Interviewer: The target is a Roadblock/LAMTOR2 domain-containing protein from Myxococcia: MDFRDHLQKIAEGVDGTLFATLMGYDGVAVAEFQADTNGEAQIDVPSLLVEYSAVLAQITRNASPDAGKLEELSMKSERLTTIIRPVSQEYFLALALRPEANAGKGRYLLRINAPKIQQDLH

The starting design is a 74-residue minibinder: MSEPERKLFIAQRDRRQAEQSLAFFQDVLAEALAAGGGNEEEIRLYRADVQFYKNEIAYYDREIARLEALVAAQ

Modelled complex:
Amino acid sequence: MDFRDHLQKIAEGVDGTLFATLMGYDGVAVAEFQADTNGEAQIDVPSLLVEYSAVLAQITRNASPDAGKLEELSMKSERLTTIIRPVSQEYFLALALRPEANAGKGRYLLRINAPKIQQDLH
Amino acid sequence: MSEPERKLFIAQRDRRQAEQSLAFFQDVLAEALAAGGGNEEEIRLYRADVQFYKNEIAYYDREIARLEALVAAQ
């Protein structure tokens, strides 16, 4: 299963998904899935995630050996929920949801699929 | 819309989201427990997720009550 198929299945698992991506900390997407937002597509989620990738790179670079590696980051704003799960030193999964979407299910789907995607990065 | 009214709408929406997330994790926890001899670490993570969303709902209940009083006082 290619990376886009993984992302599509994750995105389809949560009603209200706007965007899913496998992205490098350099801001370059390996794959992506854009959900149909039909008249609600005023948030440029891909551009926002590129900006987030720079912040995530800094967090990862500065991680404390005692605390260990970042496993999950959730950002909740008025009109967007973004869930991020690192899958390797170079890449992370991101899922962008409408605020009313089942964020817990989103967190779960990223958690169970991250190892599968990490395996395929070989 | 006043600031308290906007915050009330958001808190109510976020409470509904937390209820959906709680229900989801209660379901996957029940499935893991029913499997017998299941992964103890997986069960620990689901219990933590259940408690997380219970705490969120309790927070939003308090916040909604506070905001309802502010809106009523307008």
């Amino acid at each position: 299963m290619d990376f886009r198929d993984h992302l599509q299945k994750i995105a389809e698992g949560v009603d209200g998904t706007l965007f899913a991506t496998l992205m490098g900390y350099d801001g370059v997407a390996v794959a992506e899935f854009q959900a149909d937002t039909n008249g609600e597509a005023q948030i440029d989620v891909p551009s926002l995630l590129v900006e987030y990738s720079a912040v995530l790179a800094q967090i990862t670079r500065n991680a404390s050996p005692d605390a260990g590696k970042l496993e999950e980051l959730s950002m909740k704003s008025e009109r967007l929920t973004t869930i991020i799960r690192p899958v390797s030193q170079e890449y992370f999964l991101a899922l962008a949801l409408r605020p009313e979407a089942n964020a817990g299910k989103g967190r779960y789907l990223l958690r169970i699929n991250a190892p599968k995607i990490q395996q395929d990065l070989h | 819309m006043s600031e308290p009214e906007r915050k009330l709408f958001i808190a109510q929406r976020d409470r509904r989201q937390a209820e959906q997330s709680l229900a989801f994790f209660q379901d996957v926890l029940a499935e893991a427990l029913a499997a017998g001899g299941g992964n103890e670490e997986e069960i620990r993570l689901y219990r933590a997720d259940v408690q997380f969303y219970k705490n969120e709902i309790a927070y939003y209940d308090r916040e909604i009550a506070r905001l309802e009083a502010l809106v009523a006082a307008q």

Where do they meet?

Designer: The target offers a helix bearing Ala103, Gly104, Lys105, Arg107, Tyr108 and Arg111, the loop from Pro99 to Asn102, and Lys76, Ser77 and Glu78 where a strand meets a loop. The binder's first helix runs from Glu78 to Tyr108, while its second faces the target helix. Every structure and outcome here is computed, not measured.

Interviewer: We begin with the binder mutations Gln20Ile, Phe24Tyr and Tyr46Phe. What do the original residues touch?

Designer: In the first helix, Gln20 grazes the target's Glu100 and Asn102, and Phe24 rests against Lys105 and Tyr108. Tyr46, in the second, also meets Tyr108. Predicted affinity is much lower, and no reliable placement emerges, so the three effects cannot be separated. The starting design remains the incumbent, our best so far.

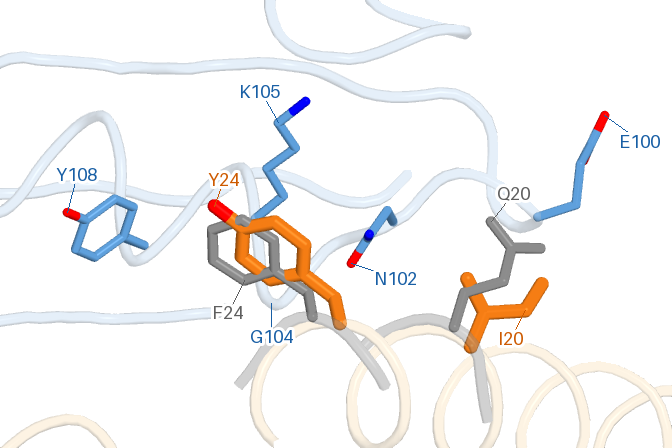
Phe24Tyr and Gln20Ile near target Asn102, Lys105 and Tyr108, with old side chains gray, new ones orange and target residues blue. In every panel, a dashed line is a polar contact in that particular model; only those that persist from model to model count as bonds in the text.

Interviewer: What about Phe24Leu alone, at that contact with Lys105 and Tyr108?

Designer: The predicted effect is strongly negative, and the binder's position becomes uncertain. Leucine is hydrophobic too, but smaller and not flat, so this spot probably needs a broad ring against the target's tyrosine and lysine.

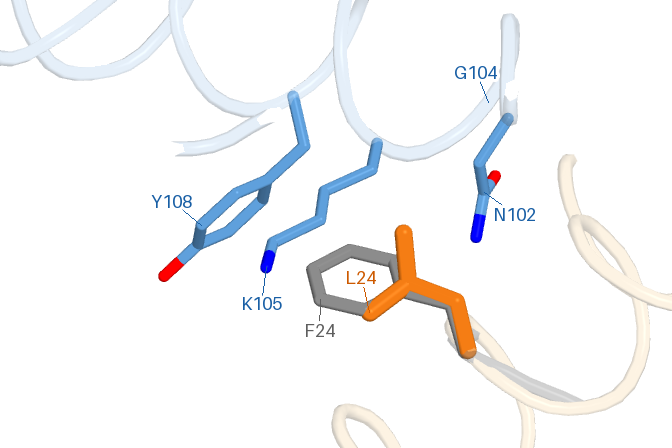
Phe24Leu, laid onto the earlier design's pose, beside target Lys105 and Tyr108.

Interviewer: And Ser21Asp, in the first helix?

Designer: Ser21 hydrogen-bonds to the target's Asn102 and the backbone of Gly104. The mutation is expected to reduce affinity sharply, with no dependable pose. A small hydroxyl can both donate and accept hydrogen bonds, whereas a larger, charged carboxylate may be hard to bury so close to the backbone.

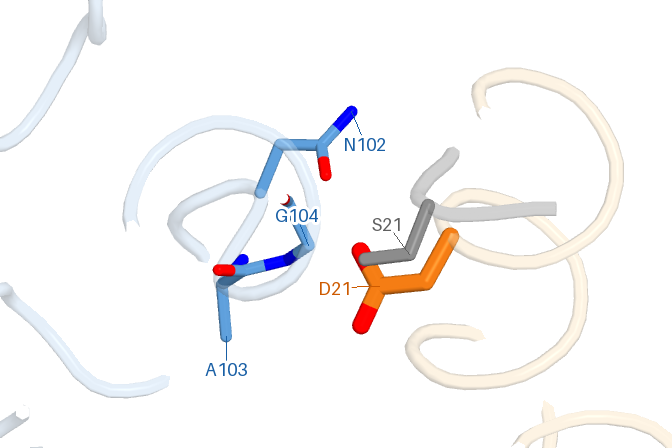
Ser21Asp with target Asn102, Ala103 and Gly104.

Interviewer: How does Phe24Trp fare against Lys105 and Tyr108?

Designer: Predicted affinity is about unchanged, so the incumbent stays. Tryptophan covers the same target residues, although the binder's Gln17 loses its hydrogen bond to the Ala103 backbone. A larger ring seems tolerated without adding anything overall.

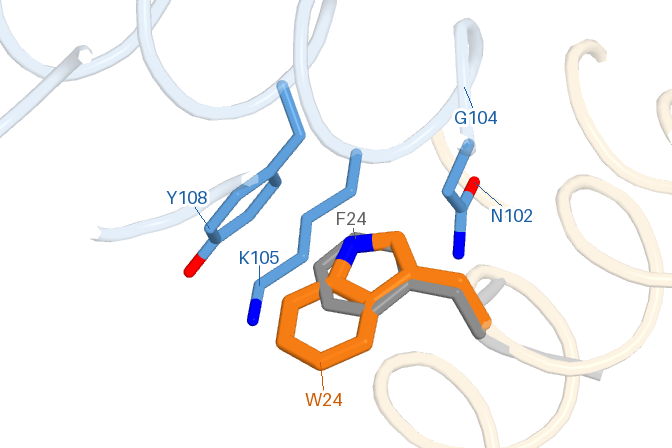
Phe24Trp beside target Lys105 and Tyr108.

Interviewer: Next come Phe25Asn and Phe52Tyr.

Designer: Phe25, in the first helix, lies against the target's Gly104 and Tyr108, while Phe52, in the second, only brushes Arg107. The predicted effect is negative, and the complex is not modelled reliably. A polar amide may cover that patch poorly, but Phe52Tyr could also contribute.

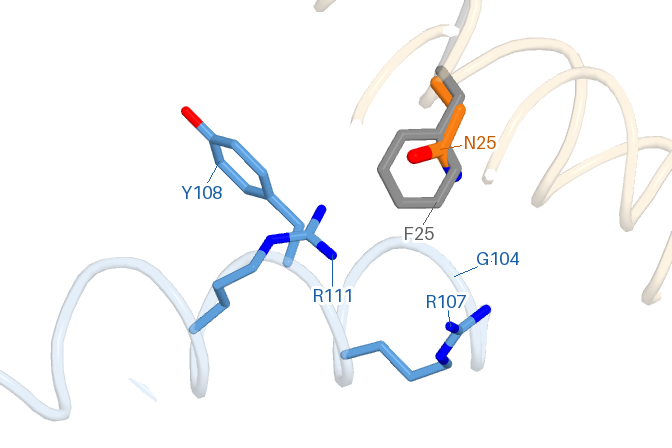
Phe25Asn near target Gly104 and Tyr108.

Interviewer: What happens with Tyr46Asp, where the binder's tyrosine leans on the target's Tyr108?

Designer: Predicted affinity is much higher, and this becomes the incumbent. Asp46 forms a salt bridge with the target's Arg111. The binder's Phe24 also gains contact with Gly104, and its Val28 with Tyr108. The charge pairing likely helps, and removing a bulky ring may let the first helix settle closer.

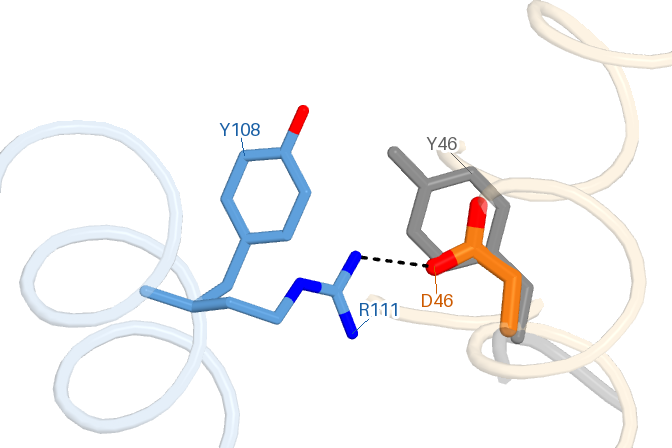
Tyr46Asp with target Tyr108 and Arg111.

Interviewer: With Asp46 in place, what does Tyr53Gln do?

Designer: Tyr53, in the second helix, sits against the target's Gly104 and hydrogen-bonds to Arg107. Replacing it is expected to reduce affinity. Glutamine makes only glancing contact with Arg107. Glycine leaves the target helix's surface exposed, and tyrosine probably suits it by covering that surface while offering a hydroxyl to the arginine.

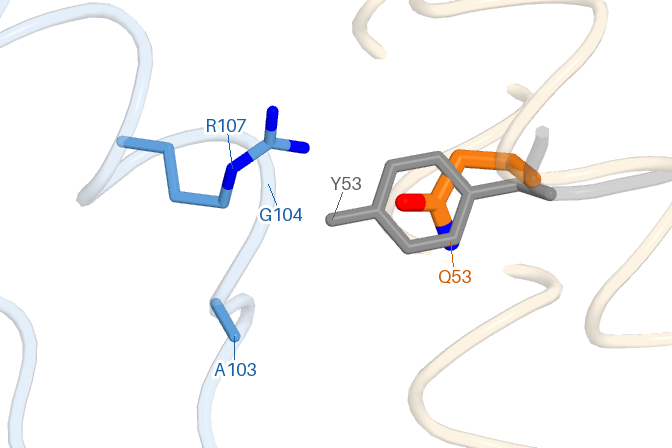
Tyr53Gln near target Gly104 and Arg107.

Interviewer: Now Gln17Arg, Val28Phe and Leu45Tyr together.

Designer: Gln17 touches the target's Ala103 and hydrogen-bonds to its backbone, Val28 meets Tyr108, and Leu45, in the second helix, lies along Arg111. The predicted effect is strongly negative, with no trustworthy arrangement. All three replacements are larger, so crowding is plausible, as is repulsion between Arg17 and the target's Lys76.

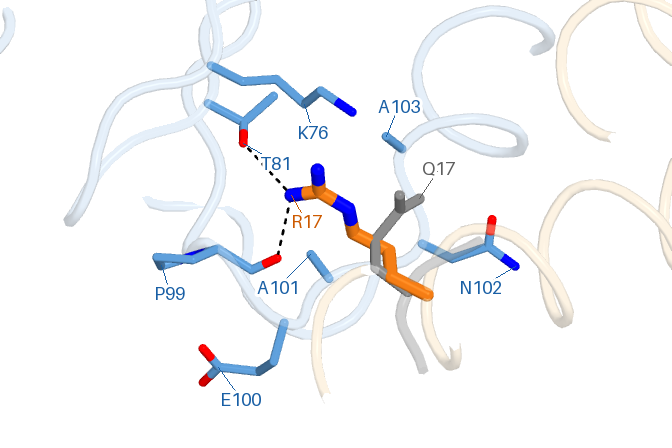
Gln17Arg near target Lys76, Asn102 and Ala103.

Interviewer: And Phe25Trp with Asp46Asn?

Designer: Phe25 covers the target's Gly104 and Tyr108, and Asp46 pairs with Arg111. Predicted affinity falls steeply. Trp25 keeps those contacts, reaches Arg111 and hydrogen-bonds to the Gly104 backbone, as the binder's Tyr53 now does too. But Asn46 offers Arg111 only a hydrogen bond, and Phe24 loses Gly104. The missing charge or the added bulk could be responsible. Either way, new contacts need not mean a better design.

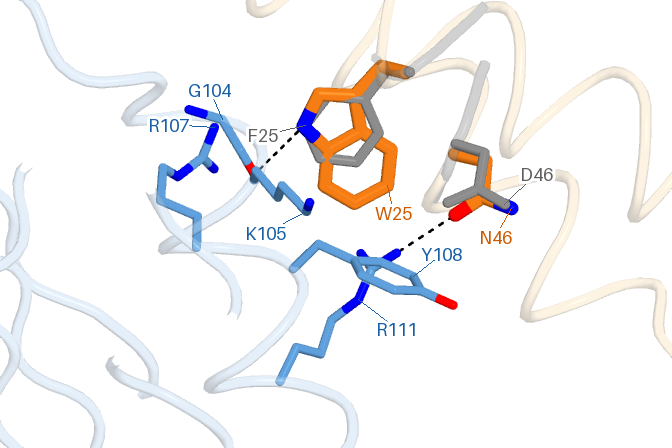
Phe25Trp and Asp46Asn with target Gly104, Tyr108 and Arg111.

Interviewer: What of Leu45Val and Tyr53Phe?

Designer: Leu45 rests on the target's Arg111, and Tyr53 spans Gly104 and Arg107. The pair is expected to reduce affinity greatly, and the model cannot place the binder with confidence. Phenylalanine lacks the hydroxyl for Arg107, while valine is shorter than leucine and less suited to helices. Either might matter.

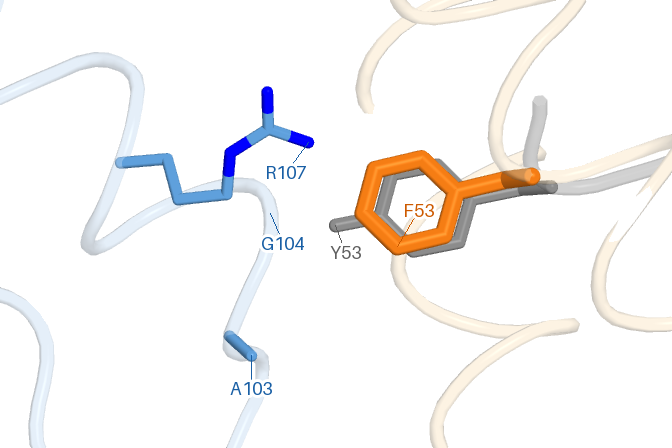
Tyr53Phe beside target Gly104 and Arg107.

Interviewer: Then Gln17Ile, Phe24Asp and Asp46Tyr.

Designer: Gln17 bonds to the target's Ala103 backbone, Phe24 contacts Gly104, Lys105 and Tyr108, and Asp46 pairs with Arg111. Predicted affinity is far lower, without a credible pose. A polar group, an aromatic ring and a charge pair vanish together. Earlier rounds make the latter two likely contributors.

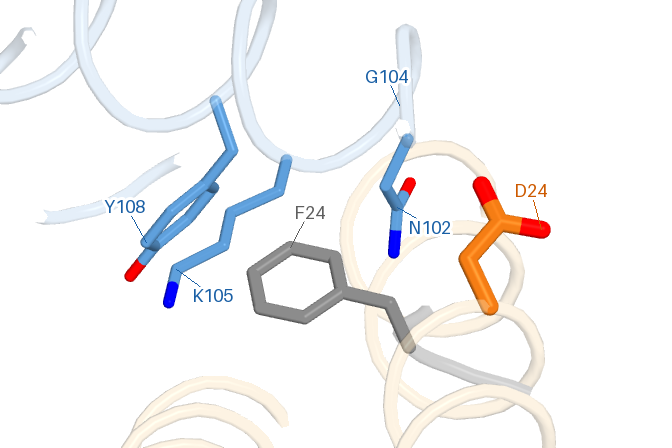
Phe24Asp near target Gly104, Lys105 and Tyr108.

Interviewer: Consider Asp49Tyr, in the second helix.

Designer: Asp49 forms salt bridges with the target's Arg107 and Arg111. Here the predicted effect is large and negative. Tyr49 lies against Arg107 and hydrogen-bonds to the target's Glu72, but that apparently cannot replace a negative charge beside these arginines.

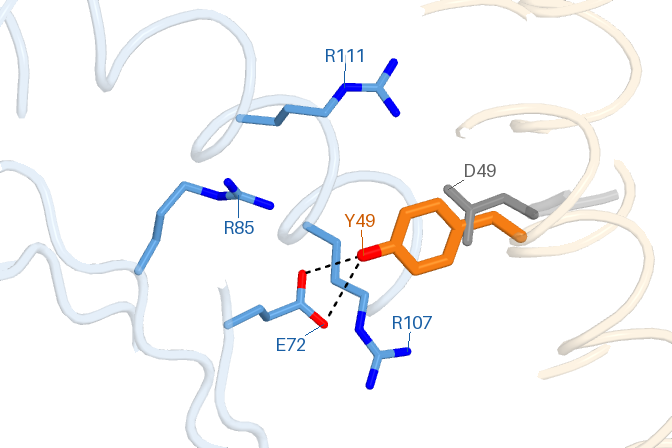
Asp49Tyr among target Glu72, Arg107 and Arg111.

Interviewer: What does Arg13Ala do, toward the other end of the interface?

Designer: Arg13 hydrogen-bonds to the backbone of the target's Glu78 and touches Pro99 and Glu100. Predicted affinity is lower. Alanine makes no lasting contact, the binder's Arg6 and Ile10 let go of Glu78, and Gln17 loses its bond to Ala103. The long arginine seems to anchor this end of the first helix.

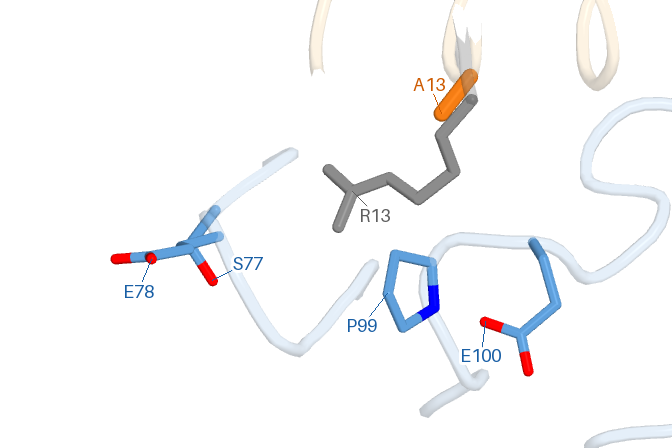
Arg13Ala near target Glu78, Pro99 and Glu100.

Interviewer: How about Gln17Glu with Gln20Met?

Designer: Gln17 sits against the target's Ala103, bonded to its backbone, and Gln20 has a backbone hydrogen bond with Asn102. The pair is expected to enhance affinity, and both are carried forward. Glu17 retains the Ala103 contacts and adds a salt bridge to the target's Lys76, while Met20 lies against Asn102. Glutamate plausibly helps by adding charge with little change of shape, though methionine may share the credit.

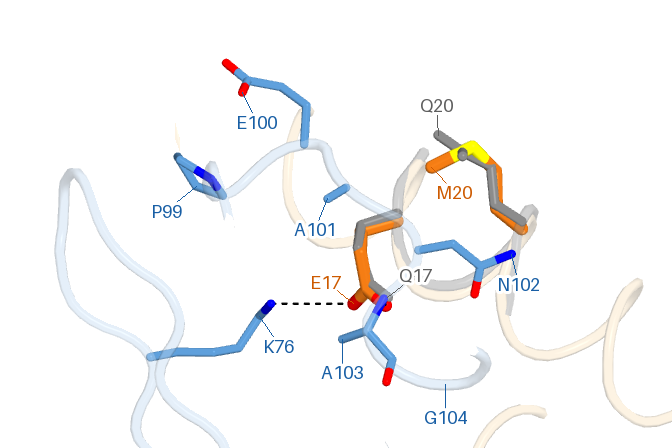
Gln17Glu and Gln20Met with target Lys76, Asn102 and Ala103.

Interviewer: And Asn55Asp?

Designer: Asn55, in the second helix, has no persistent contact with the target. The predicted effect is negative. Asp55 makes none either, so the contacts do not explain this result.

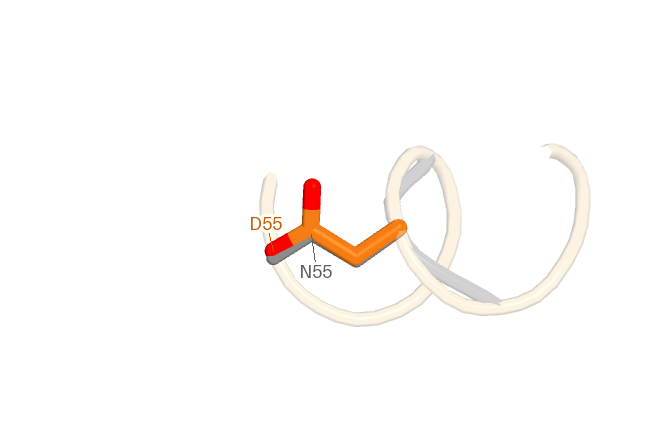
Asn55Asp, with no target residue close enough to be drawn.

Interviewer: What about Arg13Glu, at the position that meets the target's Glu78 backbone and Pro99?

Designer: That is expected to reduce affinity. Glu13 finds no stable partner and the binder's Ile10 loses Glu78, although its Asp14 gains a salt bridge with Lys76. Like alanine, glutamate lacks arginine's reach and hydrogen-bond donors, which probably explains both results.

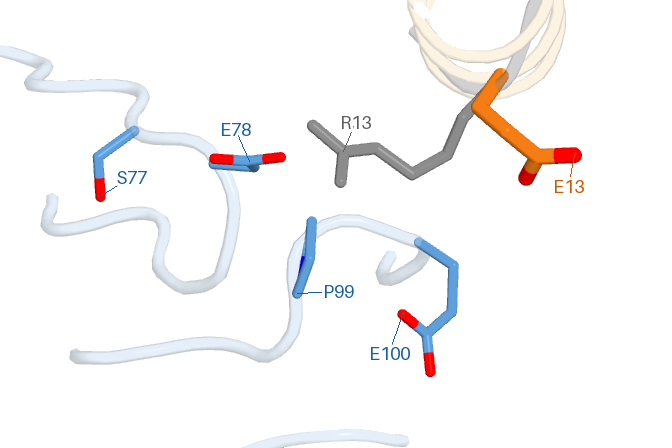
Arg13Glu near target Glu78, Pro99 and Glu100.

Interviewer: Next are Lys7Glu, Phe25Leu and Ala32His, all in the first helix.

Designer: Lys7 and Ala32 have no regular target partners, while Phe25 covers Gly104 and Tyr108. Predicted affinity is higher, giving a new incumbent. His32 reaches Tyr108, Leu25 only skims Gly104 and Tyr108, and Glu7 stays unengaged. The binder's Tyr53 gains a hydrogen bond to the Gly104 backbone, while Phe24 loses Gly104 and Asp49 loses Arg111. Histidine may extend the cover over Tyr108 and leucine may make room for Tyr53, but no mutation is isolated.

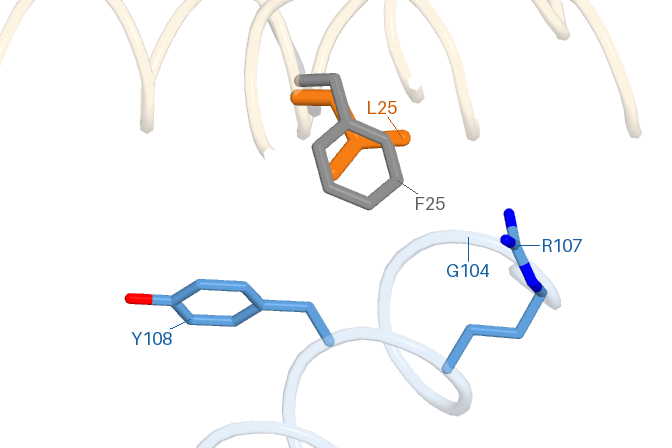
Phe25Leu near target Gly104, Arg107 and Tyr108.

Interviewer: And Glu17Asp, Val28Phe and His32Met?

Designer: Glu17 links the target's Lys76 and Ala103, while Val28 and His32 both touch Tyr108. The predicted effect is strongly negative, and no convincing pose remains. Aspartate may be too short to span its partners, or phenylalanine too bulky beside Tyr108. The loss of histidine cannot be excluded either.

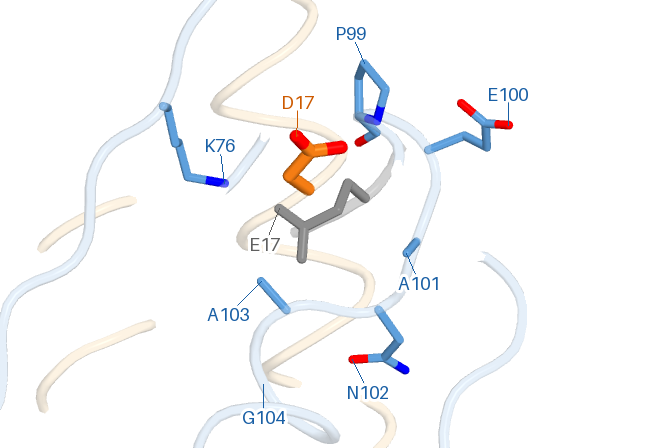
Glu17Asp near target Lys76, Asn102 and Ala103.

Interviewer: Which design comes out best overall?

Designer: The one carrying Lys7Glu, Gln17Glu, Gln20Met, Phe25Leu, Ala32His and Tyr46Asp. Its interface is modelled confidently, and its predicted affinity is much higher than the starting design's.

Its sequence is: MSEPERELFIAQRDRREAEMSLAFLQDVLAEHLAAGGGNEEEIRLDRADVQFYKNEIAYYDREIARLEALVAAQ

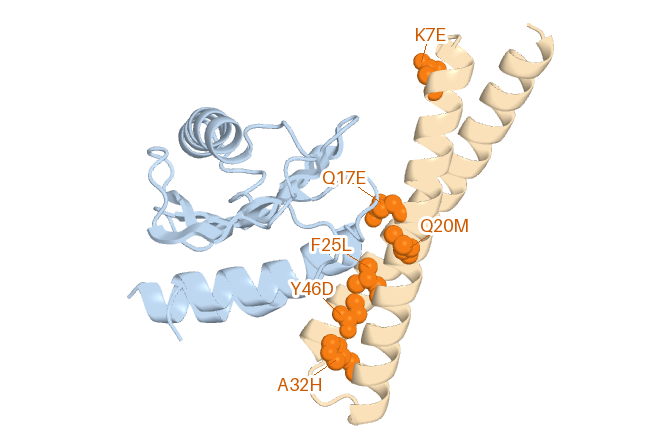
The final complex, with the target pale blue, the binder pale orange and side chains that differ from the start as orange spheres.

Interviewer: So what does this target want from a binder?

Designer: The predictions favor acidic side chains facing its basic ones: Asp46 for Arg111, Asp49 for Arg107 and, less certainly, Glu17 for Lys76. They favor a broad aromatic ring at binder position 24 against Lys105 and Tyr108, a small hydroxyl at 21 for Asn102 and Gly104, and tyrosine at 53 across Gly104 and Arg107. Arg13 appears to hold the end where the binder's Arg6 and Ile10 meet Glu78. The binder's Met20, Leu25, Val28, His32 and Leu45 fit the best design, though their individual worth is unresolved.

The predictions argue against leucine at 24, aspartate at 21 or 55, glutamine at 53, tyrosine in place of either acid at 46 and 49, and alanine or glutamate at 13. Extra bulk at 25 or 28 also looks risky, though it appears only alongside other mutations.